The binder covers a mostly helical face of an ATP-binding region ATPase domain protein from Cyanophyceae, together with a neighbouring loop. This surface mixes nonpolar side chains with both acidic and basic ones. Everything said here about structures and binding is computed, and none of it has been measured in an experiment.

Target sequence: MNASPIESPQAIIFELCLPNQLSELERLNPWLEECAVTIGLSTRGTFRLQLLLEEVVMNIFENAYPNGGEHLIDIQLMARDTGLTIRIEDDGVAFDQTIVPEKAPISGLEEVQIGGIGLQLVHSYSDQQEYMRQDSKNILTLHLTDHDSEEN

Starting design, an 80-residue minibinder: QESLKQKQINALHKKTGVSKEEIEKQFKKNVKKYYLGLDDDDDDDDFFDALDDDDEDEEVQNFLLALGRFLYLQIIRAQQ

Predicted complex (target, then binder):
């Protein structure tokens, strides 16, 4: 019996709007957990998503608003059977998160700097990244193909 | 000499002031949960020492770096 009354909506869409305040970041992970449960992501997939979005949002907090002020960050997560698409918008100064700093060889390193690898993680933990500057907004789109399902 | 895991613990201690013992405890908990898929009731910490030998494995390196960053953000939020 393959009745699929909800197959018309080919995507499940979740939205979150965060003020540009560090204290508001605490809302992100619980929201992502709710999304992950609804989508049926594995524990590892949920962690991947949380890490990716925390890093992206922290990069916006740290770089988009050098003069401060009250601003909103809009996050949209679209889940399809082919994967996840996340769109993050801010109205800050232009900042392309897809540009990864020149990475140093890790051979022989004596200390690893925690804060210096965030953009590398965005590239490692997403399958595709797109950046657009439009109407004075930064628009970052990330794609994650969900192939962590043990069934396929 | 120093594993990537130990370097992450040392860096977290230096940046946050939280004791290395507490950081290592949180590291172990999150490795168990997110890397192995085990809950807190499993009392097997040998997995944590085994990660020290895999500094050359890119997947292990990326996970340890991601976990260090994840813990850093959680600690900073708790200290606000």
């Amino acid at each position: 019996m393959n009745a699929s009354p909800i197959e018309s909506p080919q995507a499940i869409i979740f939205e979150l709007c965060l003020p540009n305040q560090l204290s508001e970041l605490e809302r992100l992970n619980p929201w992502l957990e709710e999304c992950a449960v609804t989508i049926g992501l594995s524990t590892r997939g949920t962690f991947r998503l949380q890490l990716l979005l925390e890093e992206v949002v922290m990069n916006i907090f740290e770089n988009a608003y050098p003069n401060g002020g009250e601003h909103l960050i809009d996050i949209q997560l679209m889940a399809r059977d082919t994967g996840l698409t996340i769109r993050i918008e801010d109205d800050g100064v232009a900042f392309d998160q897809t540009i990864v700093p020149e990475k140093a060889p890790i051979s022989g390193l004596e200390e690893v700097q925690i804060g210096g690898i965030g953009l590398q993680l965005v590239h490692s933990y997403s399958d595709q990244q797109e950046y657009m500057r439009q109407d004075s907004k930064n628009i970052l789109t990330l794609h994650l193909t969900d192939h962590d399902s043990e069934e396929n | 000499q120093e594993s990537l895991k130990q370097k992450q613990i040392n860096a977290l201690h230096k940046k946050t002031g939280v004791s290395k013992e507490e950081i290592e405890k949180q590291f172990k908990k999150n490795v168990k949960k997110y890397y192995l898929g085990l809950d807190d009731d499993d009392d097997d910490d040998d997995f944590f020492d085994a990660l020290d030998d895999d500094d050359e494995d890119e997947e292990v390196q990326n996970f340890l770096l991601a976990l260090g960053r994840f813990l850093y953000l959680q600690i900073i939020r708790a200290q606000q």

At the start, helix 4 of the binder makes most of the contacts, lying against target F47, L51, L121 and Y125 and forming salt bridges with target R44, E54 and E55. Helix 2 touches target T43 and F47, while helix 1 meets the target loop at E110 and I114. Each variant carries a mutation in the binder and is compared with the reference, the best design up to that point.

## Variant 1: L65V

L65V is predicted to be harmless, and the starting design remains the reference. L65, on helix 4, only grazes target I117, and the shorter valine makes no consistent contact with the target. So marginal a contact appears to cost little when it goes.

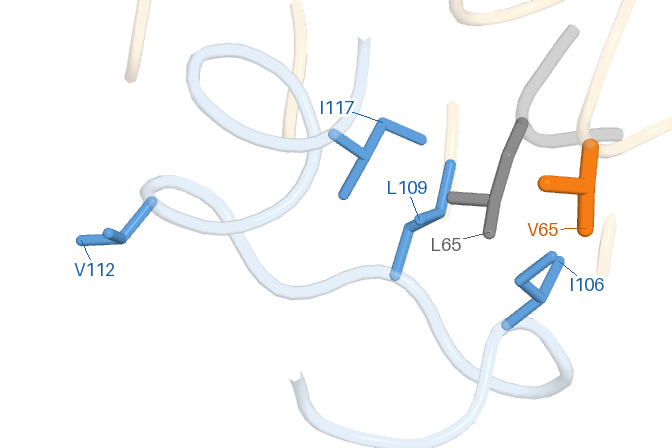
Close-up of L65V with target I106, L109, V112 and I117, showing the old side chain in gray, the new one in orange and the target's residues in blue. Only one of the repeated predictions is pictured each time, with dashes for its possible hydrogen bonds; a bond that most other predictions lack is treated as absent in the text.

## Variant 2: Y34F

Y34F leaves predicted affinity about the same and is not kept. Y34, on helix 2, rests against target T43 and F47. Phenylalanine, which lacks the hydroxyl, retains only F47, and binder E59 loses its salt bridge with target R44. The hydroxyl therefore seems to contribute little.

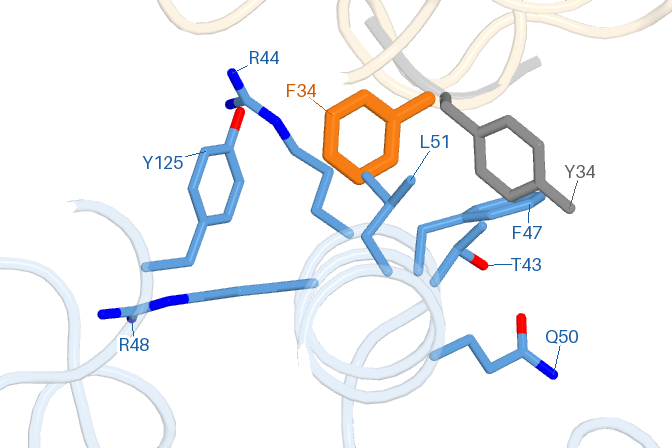
Close-up of Y34F with target T43, R44, F47 and R48.

## Variant 3: E2A

E2A is predicted to be tolerated, with no gain, so the reference stands. E2 lies in a loop at the binder's N-terminus and brushes target E110, a contact that alanine does not maintain. Separating two acids could help in principle, but these are probably too loosely associated for it to matter.

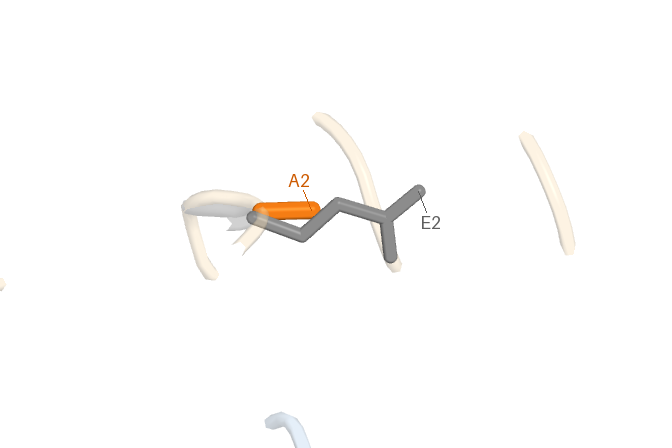
Close-up of E2A, with the old binder laid onto the new pose and no target residue near enough to be drawn.

## Variant 4: L73W

The L73W variant is predicted to bind about as well as the reference and is set aside. On helix 4, leucine lies against target E54, whereas tryptophan reaches target M58. The large ring fits, but it appears merely to trade one contact for another.

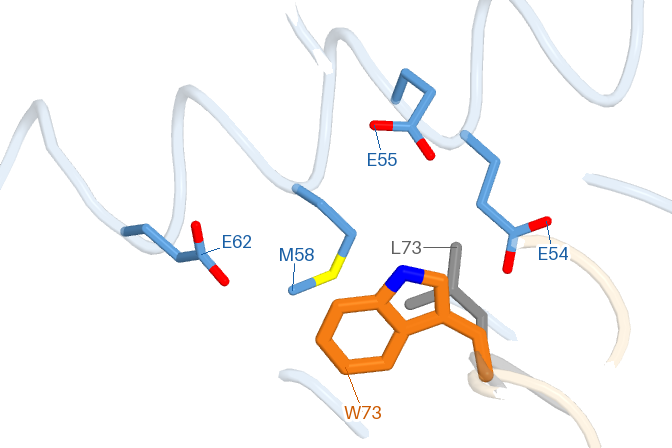
Close-up of L73W with target E54, E55, M58 and E62.

## Variant 5: L4F

L4F is predicted to be neutral and is not carried forward. Neither leucine nor phenylalanine at this helix 1 position stays in contact with the target, so the added aromatic surface has no evident partner.

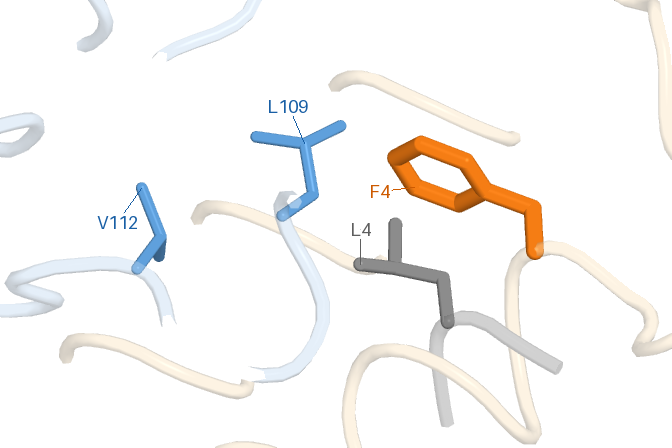
Close-up of L4F with target L109 and V112.

## Variant 6: Y34E

With Y34E, predicted affinity rises sharply, and this variant becomes the reference. Tyrosine lay against target T43 and F47. Glutamate keeps the F47 contact, lies along target R48 and forms a salt bridge with it, and is joined to target R44 by a backbone hydrogen bond. An acid plausibly suits this arginine-bearing patch better than either aromatic residue does.

The binder also shifts on the target. Binder N30 and K33 come to rest on target F47, and binder K7 on target L109. Binder A66 leaves target Y125, binder F70 leaves target F47, and the bridge from binder E59 to target R44 is lost. The gain may reflect this resettling as well as the new charge pair.

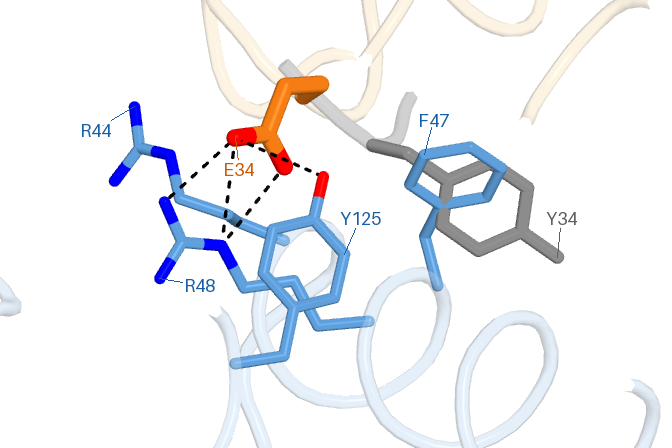
Close-up of Y34E with target R44, F47, R48 and Y125, with the old binder laid onto the new pose.

## Variant 7: F70E

F70E is predicted to be severely damaging and is discarded. In the reference, F70 on helix 4 presses against target L51 and E54. With glutamate, no reliable binding arrangement is found, so new contacts cannot be described. A likely reason is that the mutation strips nonpolar cover from target L51 while placing a negative charge beside target E54.

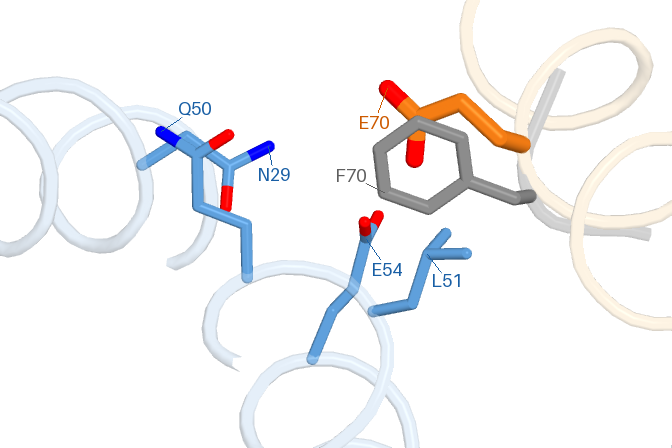
Close-up of F70E with target N29, Q50, L51 and E54.

## Variant 8: N62D

Predicted affinity is essentially unchanged by N62D, which is not kept. N62, on helix 4, touches target I117, while aspartate instead forms a salt bridge with target K103. Binder E58 loses its own bridge to that lysine, so one acid may simply substitute for another. A new bridge from binder K14 to target E111 brings no net benefit either.

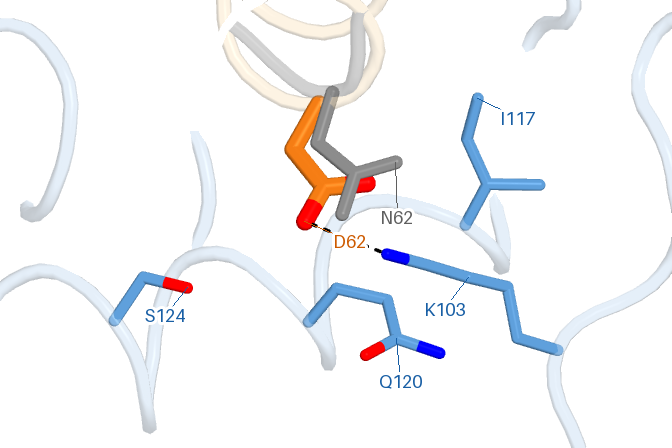
Close-up of N62D with target K103, I117, Q120 and S124.

## Variant 9: N62L

N62L is predicted to be advantageous and joins Y34E in the reference. Where asparagine touched target I117, leucine nestles against target Q120 and L121. A nonpolar side chain probably suits this largely hydrophobic stretch of helix better than an amide or an acid. The gain comes even though binder K7 loses target L109 and binder E58 loses its bridge to target K103.

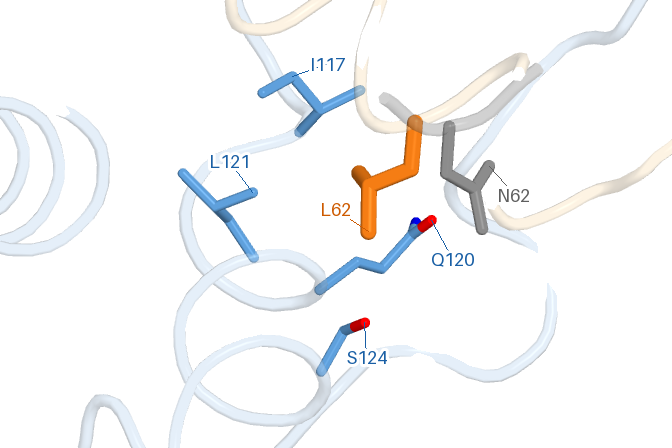
Close-up of N62L with target I117, Q120, L121 and S124.

## Variant 10: L73R

The L73R variant is predicted to bind better, and it becomes the reference, with Y34E+N62L retained. By this stage L73 lies against target E54 and M58. Arginine preserves that packing and adds salt bridges to target E54 and E55. Since tryptophan gave no gain here in the starting design, positive charge is a likelier explanation than size.

Its neighbours adjust. Binder R69 gains contact with target I117, but gives up its packing against target E55 and a bridge to target E62. Binder R77 moves off target L25.

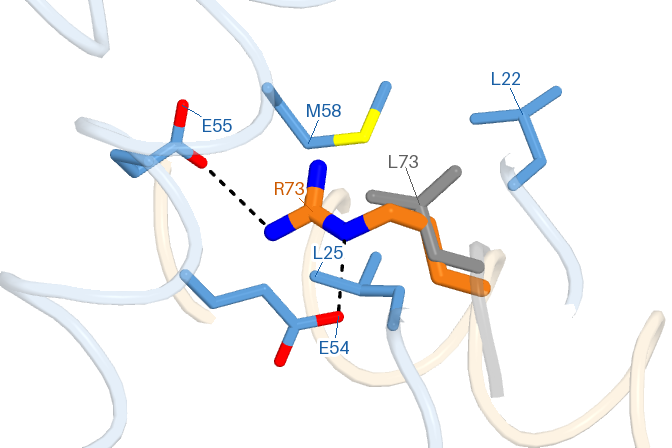
Close-up of L73R with target L25, E54, E55 and M58.

## Variant 11: E34V

Predicted affinity falls with E34V, so glutamate stays. In the current reference, E34 forms salt bridges with both target R44 and R48. Valine keeps the backbone hydrogen bond to R44 and the contact with target F47, but it cannot pair with the arginines and no longer touches R48.

Elsewhere, binder L67 and F70 gain contact with target F47 as binder F63 loses it, and binder L65 meets target I106. This rearranged packing apparently does not make up for the missing charge.

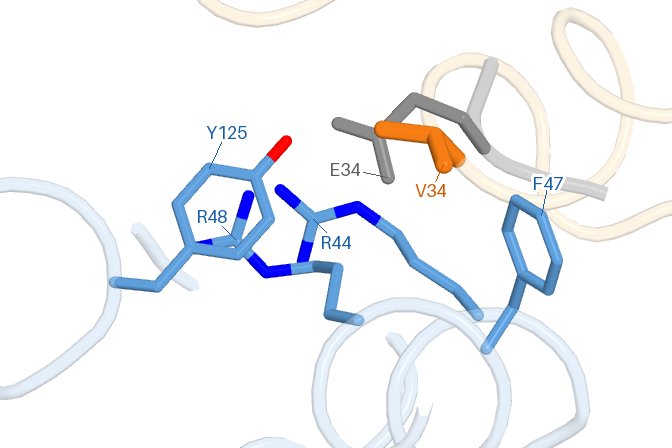
Close-up of E34V with target R44, F47, R48 and Y125.

## Variant 12: Y72L

Y72L is predicted to be harmless but no improvement, leaving the reference as it is. Y72, on helix 4, touched target I114 in the starting design but now has no persistent target contact. Leucine has none either, which fits the lack of an effect.

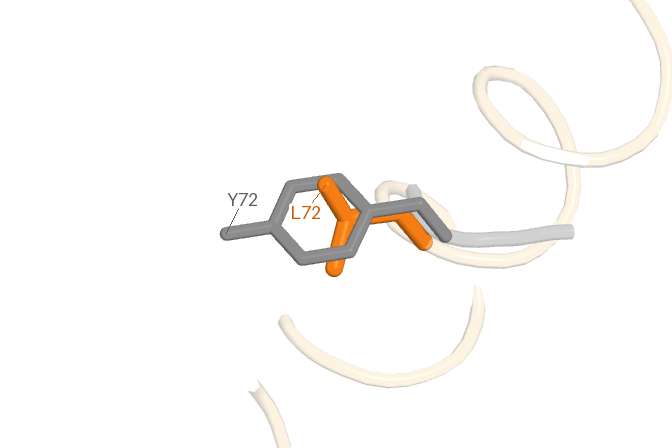
Close-up of Y72L, with no target residue near enough to be drawn.

## Variant 13: L67D

L67D is predicted to be very harmful and is dropped. L67, on helix 4, only skims target F47, yet the aspartate variant has no dependable placement on the target. That slight contact does not explain so large a loss. Leucine may support the binder's own fold, whereas aspartate favors helices poorly and is costly to bury.

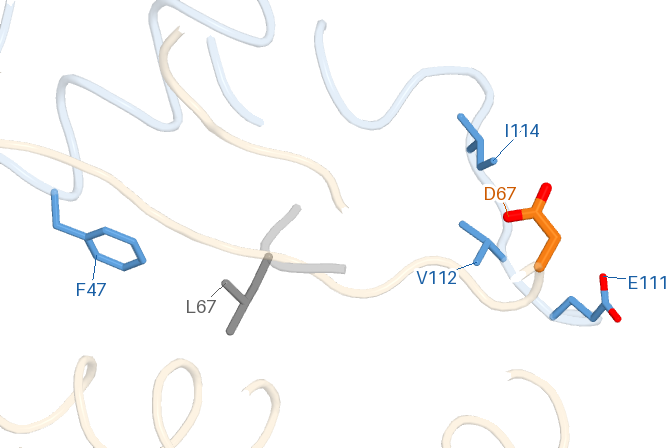
Close-up of L67D with target F47, E111, V112 and I114, with the variant laid onto the earlier design's pose.

## Variant 14: L38M

L38M makes no appreciable difference to predicted affinity and is not adopted. The position sits in a binder loop, where leucine and methionine alike just brush target T43. Exchanging one nonpolar side chain for another at this edge leaves the interface much as it was.

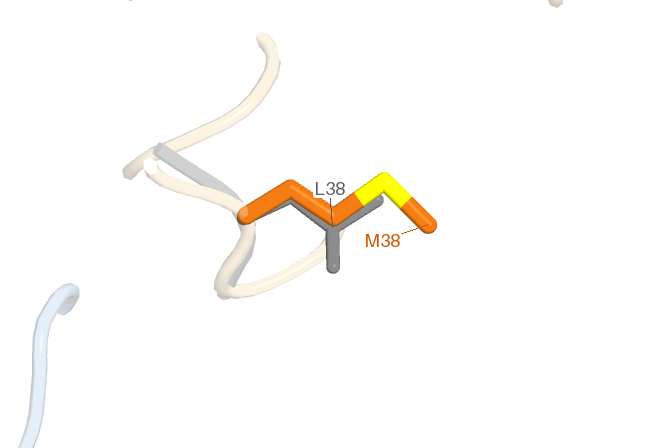
Close-up of L38M, with no target residue near enough to be drawn.

## Variant 15: E58K

The charge reversal E58K is predicted to be tolerated, without displacing the reference. Binder E58, on helix 4, no longer bridges to target K103, and lysine finds no regular partner either. The salt bridge between binder R77 and target E54 disappears at no evident cost, perhaps because binder R73 also pairs with that acid.

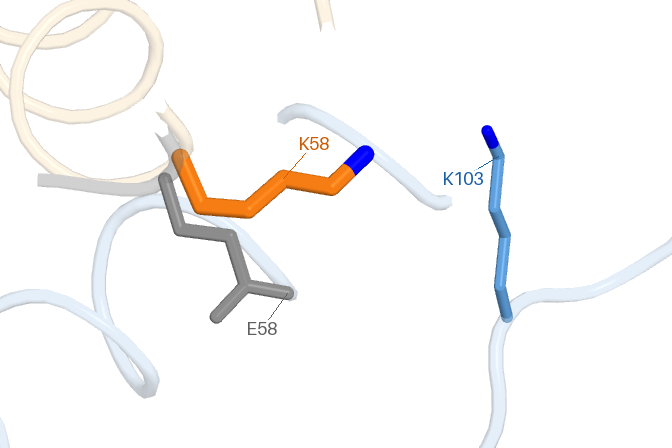
Close-up of E58K with target K103.

## Variant 16: L38Q

With L38Q, the design is predicted to bind neither better nor worse, and leucine stays. Glutamine makes the same glancing contact with target T43, suggesting that this loop position accepts polar and nonpolar residues alike. Binder L4 and L65 gain contact with target I106 and binder R77 loses its bridge to target E54, with no net effect.

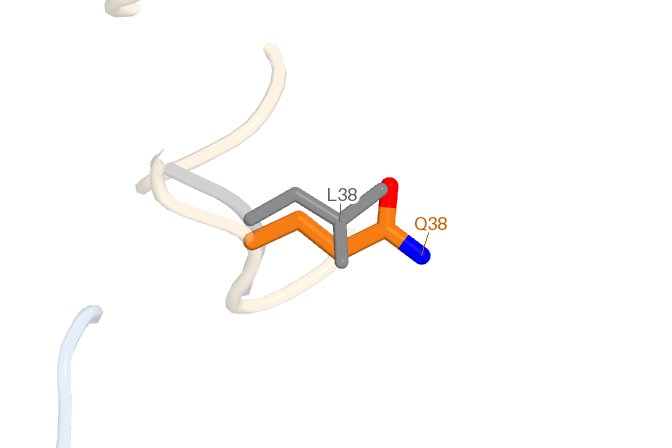
Close-up of L38Q, with no target residue near enough to be drawn.

## Variant 17: F70D

Predicted affinity falls steeply with F70D, and phenylalanine is retained. F70 now lies against target N29, L51 and E54, whereas the aspartate variant yields no trustworthy arrangement of the complex. As with F70E, lost nonpolar packing and repulsion from target E54 are both plausible causes, and these two acidic variants cannot separate them.

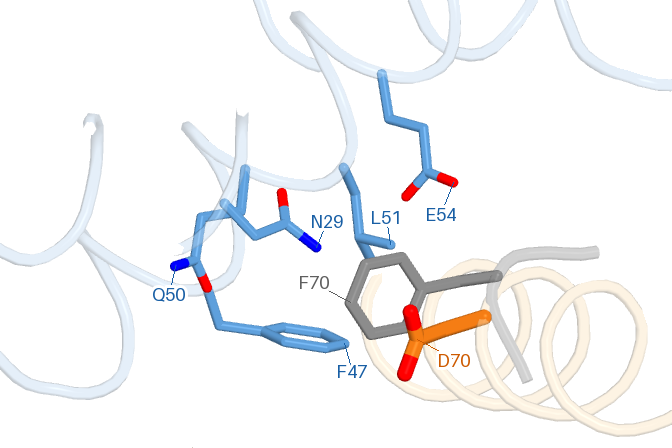
Close-up of F70D with target N29, F47, Q50, L51 and E54.

## Variant 18: E34F

The E34F variant is predicted to bind worse and is not kept. Like glutamate, phenylalanine has the backbone hydrogen bond to target R44 and lies against target F47 and R48. It even reaches target Y125, while binder F70 trades target N29 for F47. The salt bridges to target R44 and R48 are gone, however. Together with E34V, this suggests that charge pairing matters more here than added packing.

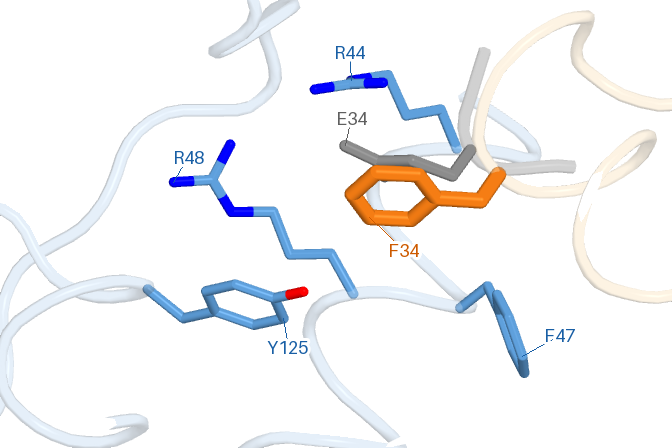
Close-up of E34F with target R44, F47, R48 and Y125.

## Variant 19: Q8Y

Q8Y is predicted to be harmful, and the reference keeps glutamine. Neither side chain at this helix 1 position holds a lasting contact with the target, so the contacts leave the loss unexplained.

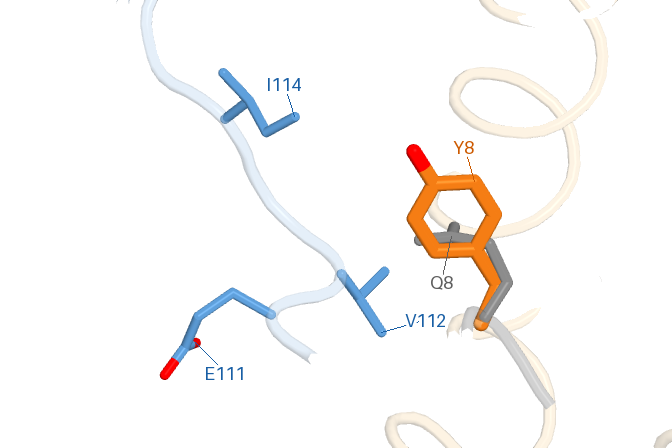
Close-up of Q8Y with target E111, V112 and I114.

## The final design

The best design overall carries Y34E+N62L+L73R. It is predicted to bind far better than the starting design, and its interface is modelled with confidence.

Final sequence: QESLKQKQINALHKKTGVSKEEIEKQFKKNVKKEYLGLDDDDDDDDFFDALDDDDEDEEVQLFLLALGRFLYRQIIRAQQ

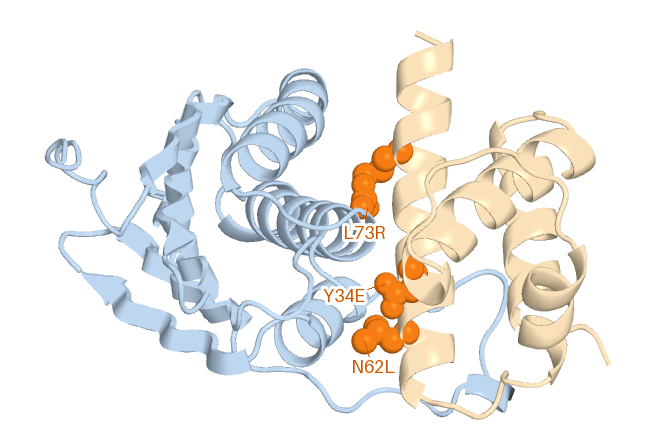
The whole final complex, with the target in pale blue, the binder in pale orange and the side chains that differ from the start as orange spheres.

## What the predictions favor

The predictions favor a binder with a nonpolar centre and an opposite charge for each of the target's two charged patches. At the basic patch, binder position 34 does best with glutamate, which pairs with target R44 and R48 while binder N30 and K33 lie against target F47. At the acidic patch, position 73 does best with arginine, which pairs with target E54 and E55 and still covers target M58. Binder R69 and R77 add bridges to target E55 and E54 respectively, although the R77 bridge appears dispensable.

Between the patches, the predictions favor hydrophobic side chains on helix 4: leucine at 62 against target I117, Q120 and L121, phenylalanine at 70 against target N29, L51 and E54, and leucine retained at 67. Binder F63, on target F47 and L51, and A66, on target L121, complete this surface, though neither is varied here, nor is R69.

The changes most to avoid are an acid at binder position 70 and aspartate at 67. Valine or phenylalanine in place of E34 and tyrosine at 8 also lower predicted affinity. Binder positions 2, 4, 38, 58, 65 and 72 accept the mutations tried without a predicted gain, so the models point to matching charge and nonpolar surface in the main contact area as the more productive approach.